Biochemist: The target is UPF0125 protein DTO96_101433, from Burkholderiaceae.

Target sequence: MHADIRVSVVYMAENGTLFNINVVVSETATVRDAILASGFLNQHPDMPIETLHLGIYSLRATPDDRLHDKDRIEIYRPLLIDPMARRRKVVDEKRDPAKWRRER

Starting minibinder: QSESEEEREELIIMFHLALNSGDPEMALKIIKRKLKKFKNPKSVAKELIEMIEEHDGPNVEEVLKYLREILEEQ

Predicted starting complex, target first:
Amino acid sequence: MHADIRVSVVYMAENGTLFNINVVVSETATVRDAILASGFLNQHPDMPIETLHLGIYSLRATPDDRLHDKDRIEIYRPLLIDPMARRRKVVDEKRDPAKWRRER
Amino acid sequence: QSESEEEREELIIMFHLALNSGDPEMALKIIKRKLKKFKNPKSVAKELIEMIEEHDGPNVEEVLKYLREILEEQ
């Protein structure tokens, strides 16, 4: 009835272990749909989709973004052991990280 | 396709994830361990340099230095 696409979901844990799963989803599927289909949350139940830092081939993505065939959905490790972990939030607030510190 | 192609994609993914997580030391460790095992390390190094150009994180100078040294090998 409708075409399916093949995409992958990748994540590298702090210890260097790579999660890399290919899934087949509808061509109308979202990033959220693919992450759910990959079983990522079963292996990482403490990482809800709405808190993930996501990309598609290095471009920022959100759970509601549409997919194209052969997309690679990238889940980035939060930098919790790095003082720059707070800067990841500021990057999501655009390109002005000093604004976060200056005006708060 | 070939194991070499699959291994190349895996290296690129791991390198990319390390950089986007703000861990260039892990990125350097990964390429030092794996890059020379490829049939054409220069081709892989060129692709990794292009990825760095899209990355806006600091502290990639040592990674770039290593990759450029690979490109300059005979």
């Amino acid at each position: 009835m409708h075409a399916d696409i093949r995409v992958s979901v990748v994540y590298m844990a702090e210890n260097g272990t790579l999660f890399n799963i290919n899934v087949v989803v509808s061509e109308t599927a979202t990033v959220r749909d693919a992450i759910l289909a990959s079983g990522f949350l079963n292996q990482h139940p403490d990482m809800p989709i709405e808190t993930l830092h996501l990309g598609i081939y290095s471009l920022r993505a959100t759970p509601d973004d549409r997919l194209h065939d052969k997309d690679r959905i990238e889940i980035y490790r939060p930098l919790l052991i790095d003082p720059m972990a707070r800067r990841r939030k500021v990057v999501d607030e655009k390109r002005d990280p000093a604004k976060w510190r200056r005006e708060r | 396709q070939s194991e070499s192609e699959e291994e190349r994609e895996e290296l690129i993914i791991m390198f990319h994830l390390a950089l986007n997580s703000g861990d260039p030391e892990m990125a350097l460790k990964i390429i030092k361990r794996k890059l020379k095992k490829f049939k054409n390390p220069k081709s892989v190094a060129k692709e990794l340099i292009e990825m760095i150009e899209e990355h806006d994180g600091p502290n990639v100078e040592e990674v770039l230095k290593y990759l450029r040294e690979i490109l300059e090998e005979q």

Structural biologist: Every structure and binding outcome here is a prediction, with no affinity measurement behind it.

Biochemist: The first candidate combines E10T and D23E. Glu10, in the binder's first helix, rests against target Leu18, while Asp23, in the following loop, forms a salt bridge with target Arg77. What happens?

Structural biologist: Predicted binding is essentially unchanged, so the starting design remains the incumbent. The binder shifts, Thr10 only grazes Leu18, and binder Asn20 gains a hydrogen bond to target Tyr76. Glu23 keeps the salt bridge, suggesting that either acid can reach Arg77.

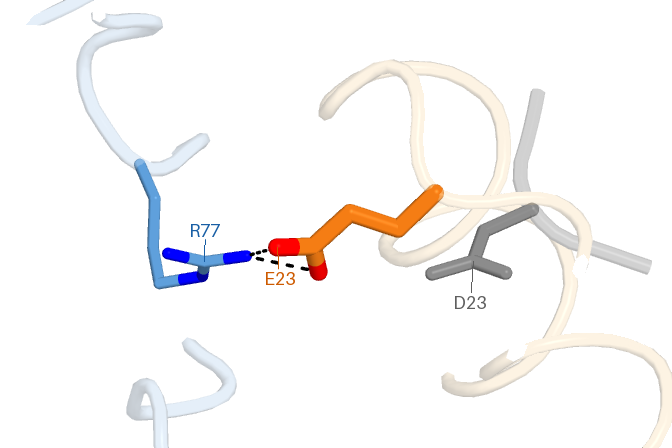
D23E beside target Arg77, with the old side chain gray, the new one orange and target residues blue. Each close-up shows one of several predicted models, with close polar atoms joined by dashes; the text counts only contacts that most of the models share.

Biochemist: What about L17N? Leu17, also in the first helix, nestles among target Val10, Tyr11, Met12, Glu74 and Tyr76.

Structural biologist: The calculation strongly disfavors it and finds no reliable binding arrangement. Asparagine is close to leucine in size, but its polar amide would probably give up water without finding good partners on this largely nonpolar patch.

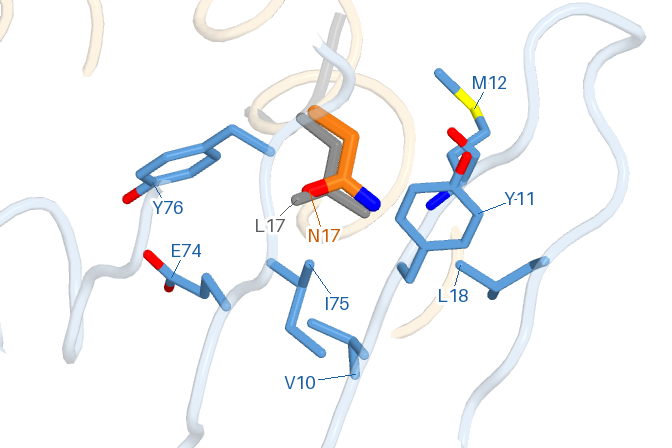
L17N among target Val10, Tyr11, Met12, Glu74 and Tyr76.

Biochemist: Suppose L17Y puts an aromatic ring in that patch, while E10S shortens the side chain lying on target Leu18.

Structural biologist: Predicted binding is sharply reduced, and the binder cannot be placed with confidence. Tyrosine may be too bulky for the space leucine fills, although the serine could contribute too.

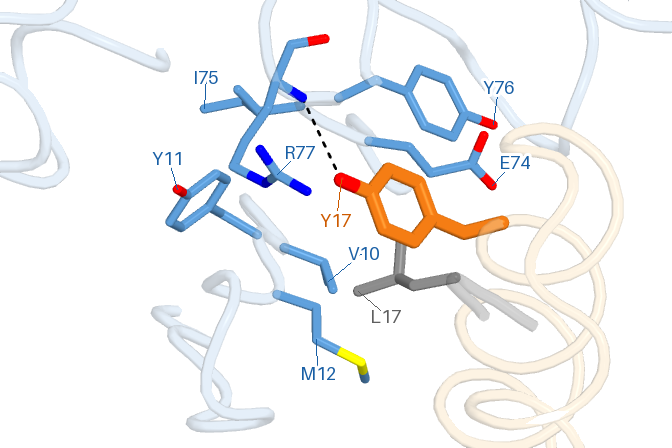
L17Y with target Val10, Met12, Glu74 and Tyr76.

Biochemist: Next come M14K and S21A, both in the first helix. Met14 lies against target Met12 and Leu18. Ser21 touches target Arg77 and hydrogen bonds to its backbone.

Structural biologist: Predicted binding stays about level, and neither substitution is kept. Lys14 preserves methionine's contacts and adds a hydrogen bond to the backbone of target Gly16, while Ala21 loses serine's bond and leans on target Tyr76. As the binder shifts, its Ile13 trades target Arg72 for Leu18. Gains and losses may cancel.

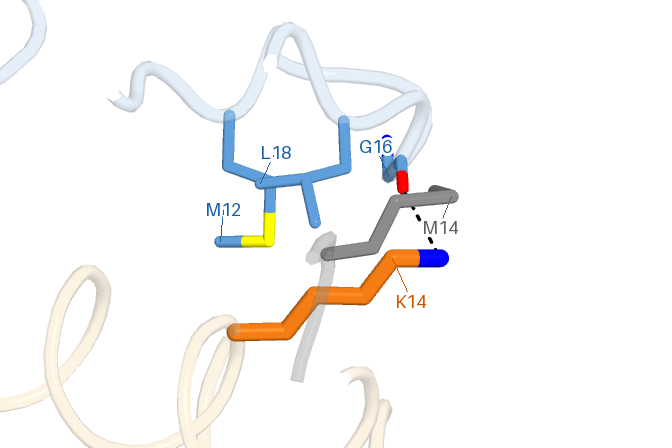
M14K near target Met12, Gly16 and Leu18.

Biochemist: And if M14K, at that same Met12 and Leu18 contact, comes with P58E? Binder Pro58 sits in a loop with no lasting target contact.

Structural biologist: This pair is favored by the calculation and becomes the incumbent. Lys14 lies on Met12 and again bonds to Gly16. The binder moves so that its Ile13 meets Leu18 and its Glu10 slips away from it. Lysine plausibly suits the site by offering a greasy stem and a hydrogen-bonding tip. Glu58 has no stable partner in this model, however, and neither substitution can be credited alone.

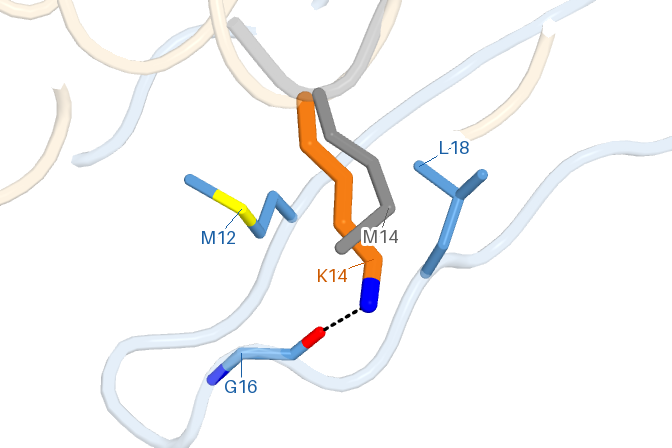
M14K alongside target Met12, Gly16 and Leu18.

Biochemist: How do Q1S and N20H fare? Gln1, at the binder's tip, makes no regular contact. Binder Asn20, late in the first helix, hydrogen bonds to target Ser58 and Tyr76 and rests on the latter.

Structural biologist: They leave predicted binding practically unchanged, so the incumbent stands. Ser1 stays clear of the target. His20 touches both Ser58 and Tyr76 but bonds only to Ser58, and binder His16 gains contact with target Glu74. Histidine seems a workable polar replacement here.

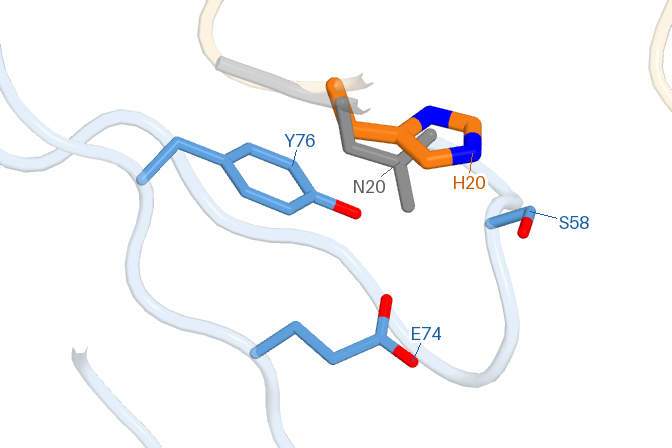
N20H near target Ser58, Glu74 and Tyr76.

Biochemist: Consider E10K with K14I. Glu10 now just brushes target Leu18, and Lys14 has its contact with Met12 and its bond to Gly16.

Structural biologist: Predicted binding is reduced. Lys10 skims target Leu18 and Asn20, and Ile14 sits on Met12 and Leu18 but cannot make the bond to Gly16. Other contacts vanish too: binder Ile13 with Leu18, binder Ile30 with Met12, and binder Ser21 with the Arg77 backbone. A stiff, branched side chain may fit position 14 less well than a flexible one, but the charge reversal at position 10 clouds that reading.

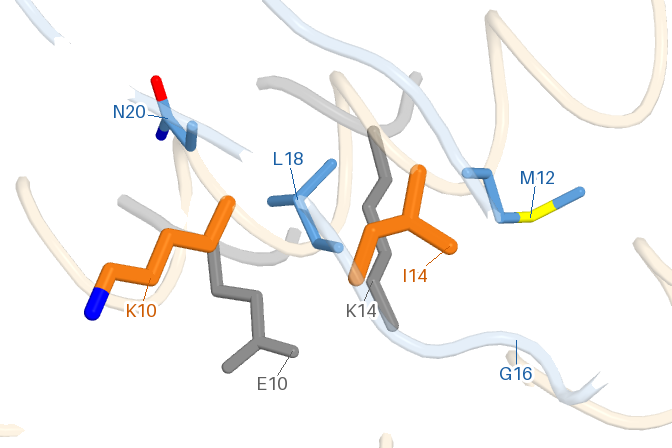
K14I and E10K with target Met12, Gly16, Leu18 and Asn20.

Biochemist: What does L17H do in leucine's niche between target Val10, Met12 and Tyr76?

Structural biologist: It is heavily disfavored by the calculation, with no trustworthy complex emerging. A flat, polar ring probably matches neither the shape nor the chemistry of that surface.

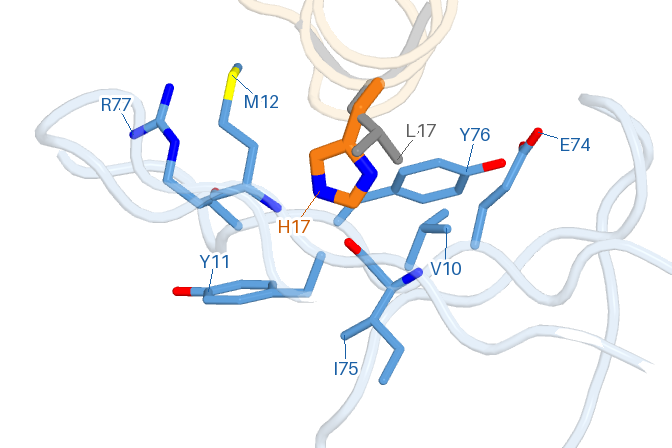
L17H amid target Val10, Tyr11, Met12 and Tyr76.

Biochemist: One residue back along the helix, His16 touches target Ser58 and hydrogen bonds to it. How about H16F?

Structural biologist: Predicted binding is improved, and Phe16 joins the incumbent. The binder repositions, leaving the new ring only lightly touching Ser58, so histidine's hydrogen bond appears dispensable. The contacts don't explain the gain, though a nonpolar ring might help the helix settle.

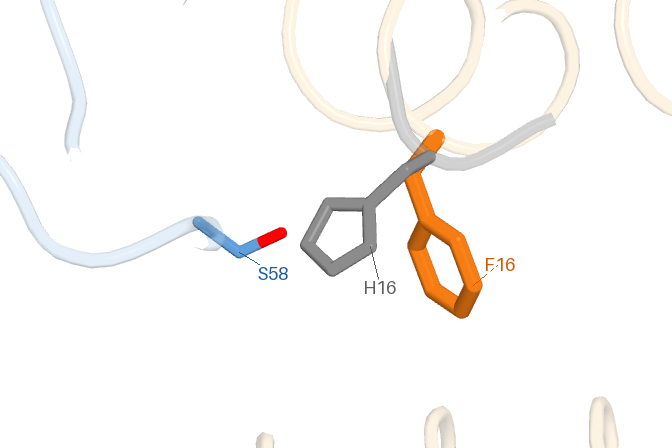
H16F next to target Ser58.

Biochemist: Now take E10Y and K14D. Glu10 still grazes target Leu18. In this incumbent, Lys14 covers both Met12 and Leu18 while bonding to Gly16.

Structural biologist: The calculation disfavors the pair by a wide margin and yields no dependable placement. Aspartate lacks lysine's long stem and cannot donate a hydrogen bond to a backbone carbonyl. That is a plausible cause, but the bulky tyrosine may share the blame.

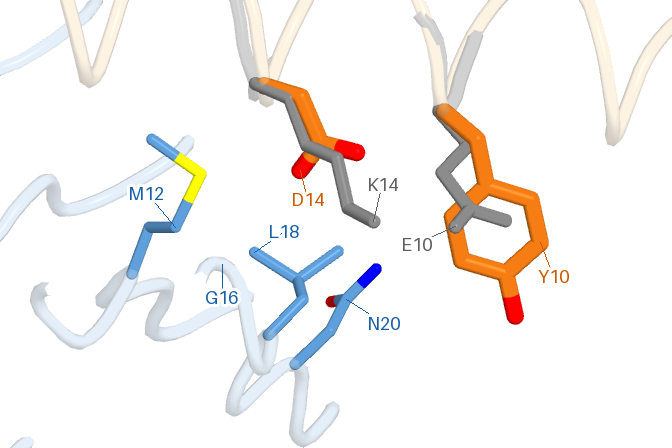
E10Y and K14D near target Met12, Gly16, Leu18 and Asn20.

Biochemist: L17V puts a smaller hydrocarbon where leucine touches target Val10, Tyr11, Met12, Glu74 and Tyr76. What is the result?

Structural biologist: Predicted binding is greatly reduced. The binder shifts, and Val17 reaches only Met12 and Glu74. Being nonpolar is apparently not enough, and leucine's reach and shape seem to matter too.

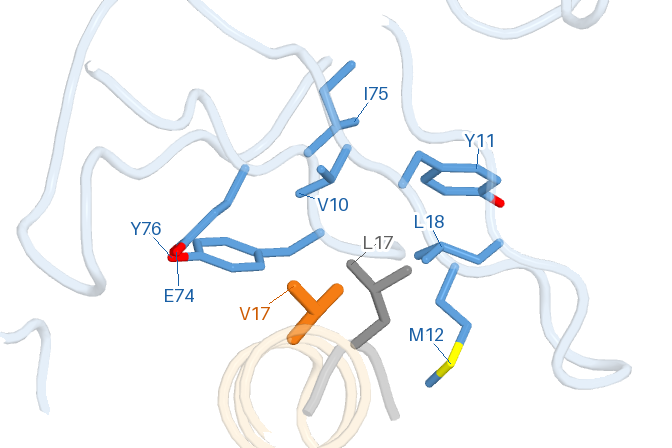
L17V with target Val10, Tyr11, Met12, Glu74 and Tyr76.

Biochemist: Another candidate pairs K14E with L17N, changing both the lysine that spans target Met12, Leu18 and Gly16 and the leucine in the neighboring patch.

Structural biologist: It is strongly disfavored by the calculation, which settles on no convincing complex. L17N alone had that effect in the starting design, so this says little about glutamate at position 14.

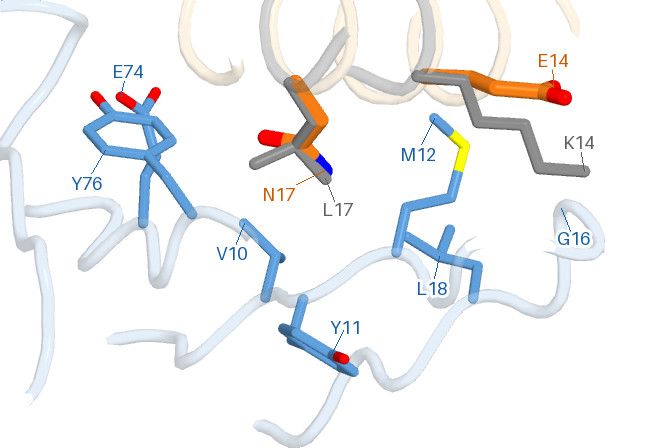
L17N and K14E near target Val10, Met12, Gly16, Leu18 and Tyr76.

Biochemist: What of L19N and E58L? Leu19, in the first helix, has no persistent target contact, while binder Glu58 now lies against target Arg86.

Structural biologist: Predicted binding is reduced, so the incumbent holds. Neither new residue engages the target consistently, and the binder moves, pulling its His55 off target Ser58. Losing an acid near Arg86 could matter, as could losing a leucine that may support the binder's own fold.

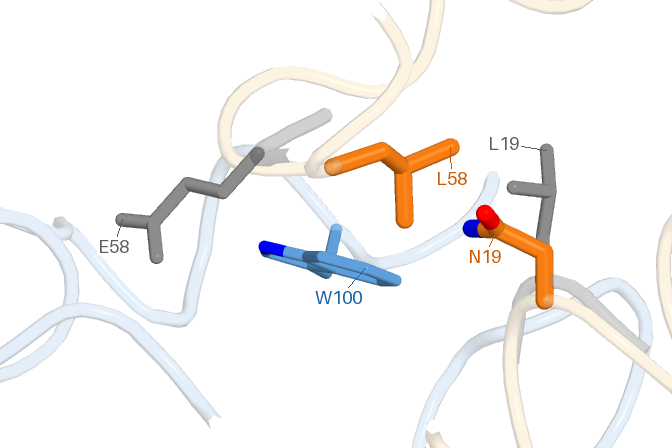
E58L and L19N, with target Trp100.

Biochemist: Ile13, a helical turn before Leu17, rests on target Val10 and Arg72. How does I13R come out?

Structural biologist: There is a steep reduction in predicted binding, and no orientation is credible. Arginine would bring charge onto nonpolar Val10 and close to the equally positive Arg72, both probably costly.

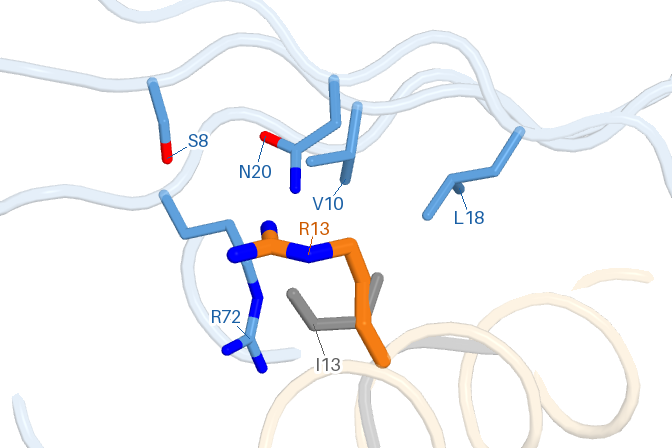
I13R near target Val10, Leu18 and Arg72.

Biochemist: Then there is L17Q with N20L. Leu17 occupies its usual patch around target Val10 and Met12. Binder Asn20 here hydrogen bonds to target Ser58 and Arg87 and touches Tyr76 and Met84.

Structural biologist: The calculation disfavors this severely, leaving the binder's position uncertain. Glutamine puts an amide on the nonpolar patch, while leucine removes the hydrogen bonding at position 20. The other position 17 variants make glutamine a sufficient suspect, so N20L is hard to judge.

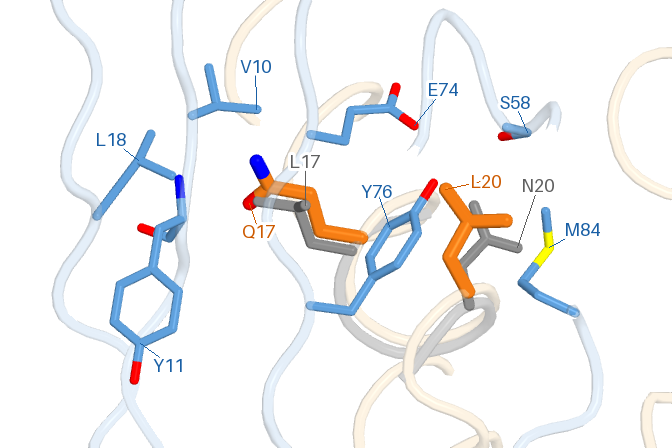
N20L and L17Q with target Val10, Ser58, Glu74, Tyr76 and Met84.

Biochemist: How about S21A with H55I? Ser21 bonds to the backbone of target Arg77. His55, in the binder's third helix, touches target Ser58 and Trp100 and hydrogen bonds to Trp100 and the Tyr57 backbone.

Structural biologist: The calculation favors this candidate, making it the incumbent. After a shift, Ala21 lightly brushes target Tyr76, Arg77 and Leu79, and Ile55 rests on Ser58. The old hydrogen bonds are gone, so they seem nonessential. Nonpolar side chains may seat more easily here, but the contacts give no clear explanation, and the two effects cannot be separated.

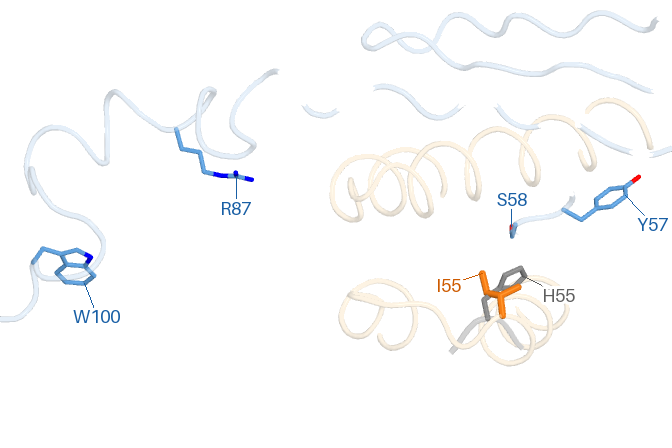
H55I near target Tyr57, Ser58, Arg87 and Trp100.

Biochemist: N20H returns, now with P24M. Binder Asn20 bonds to target Ser58 and touches it and Tyr76. Pro24, at the start of the second helix, has no sustained target contact.

Structural biologist: Predicted binding is much reduced. Yet His20 keeps asparagine's contacts, Met24 stays off the target, and Ala21 settles against Arg77 as the binder shifts. Contacts don't account for the loss. Since His20 was tolerated in an earlier background, I suspect the loss of proline, which often helps start a helix, but that is unproven.

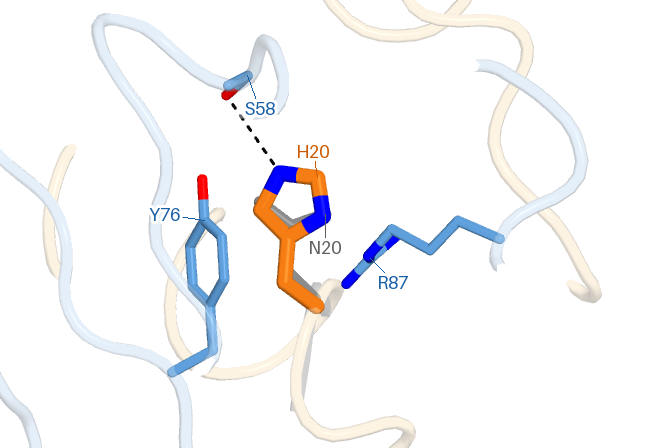
N20H beside target Ser58, Tyr76 and Arg87.

Biochemist: Does E69A matter? Glu69 is in the binder's fourth helix, without any regular target contact.

Structural biologist: Predicted binding is effectively unchanged, and the incumbent keeps its glutamate. Ala69 doesn't engage the target either, as would be expected for a helix-friendly replacement away from the interface.

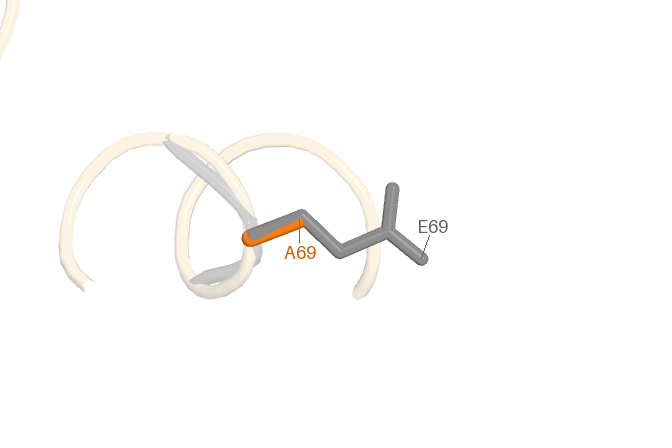
E69A, with no target residue close enough to be drawn.

Biochemist: And F16R with E54A? Phe16 grazes target Ser58 and Tyr76, whereas Glu54, in the third helix, makes no lasting contact.

Structural biologist: They are strongly disfavored by the calculation, despite new polar contacts. Arg16 hydrogen bonds to Ser58 and forms a salt bridge with target Glu74. Binder Glu9 pairs with target Arg72, and binder Asn20 bonds to Glu74 and Tyr76. But Arg16 also sits near the like charge of Arg72, and that repulsion, plus the cost of shedding water, may outweigh the gains. Ala54 stays off the target, though an indirect effect is possible.

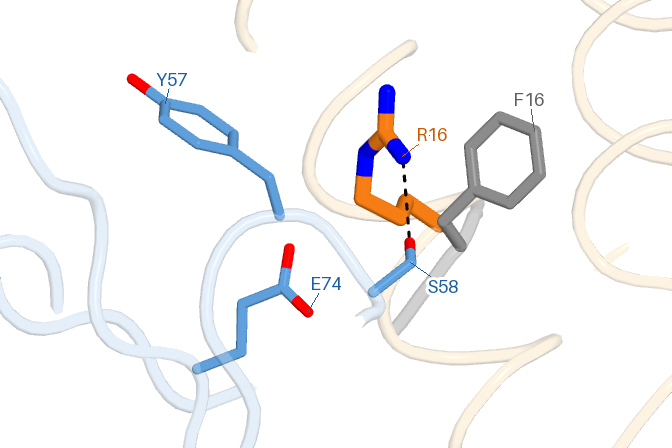
F16R near target Tyr57, Ser58 and Glu74.

Biochemist: Which design is best overall?

Structural biologist: The one carrying M14K, H16F, S21A, H55I and P58E. Its predicted binding is greatly improved over the start, and its interface is modelled with confidence.

Final sequence: QSESEEEREELIIKFFLALNAGDPEMALKIIKRKLKKFKNPKSVAKELIEMIEEIDGENVEEVLKYLREILEEQ

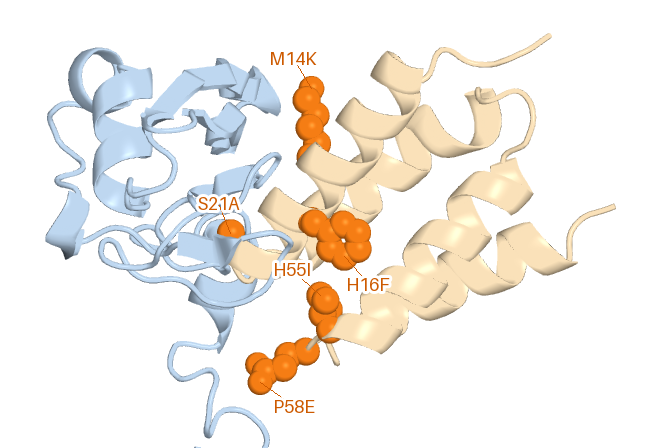
The final complex, with the target pale blue, the binder pale orange and side chains that differ from the start as orange spheres.

Biochemist: So what does this target want from a binder?

Structural biologist: The predictions favor a helix laying nonpolar side chains across the target's strands. Binder Leu17 is central, contacting target Val10, Tyr11, Met12, Glu74 and Tyr76, and every replacement tried, whether smaller, polar or aromatic, is strongly disfavored. Binder Ile13 covers Val10 beside Arg72, and Ile30 adds to the contact with Met12. Position 14 appears to suit a long, flexible side chain over Met12 and Leu18, with lysine also reaching the Gly16 backbone.

Around that core, the calculation prefers phenylalanine to histidine at binder position 16. It accommodates a hydrogen-bonding residue at 20, facing target Ser58, and either acid at 23, facing Arg77. Ala21 with Ile55, and Glu58 with Lys14, are favored as pairs.

The predictions argue against changing Leu17 or putting positive charge near target Arg72 and, more tentatively, against a short acid at 14 or removing Pro24. Extra hydrogen bonds and salt bridges do not by themselves improve predicted binding here.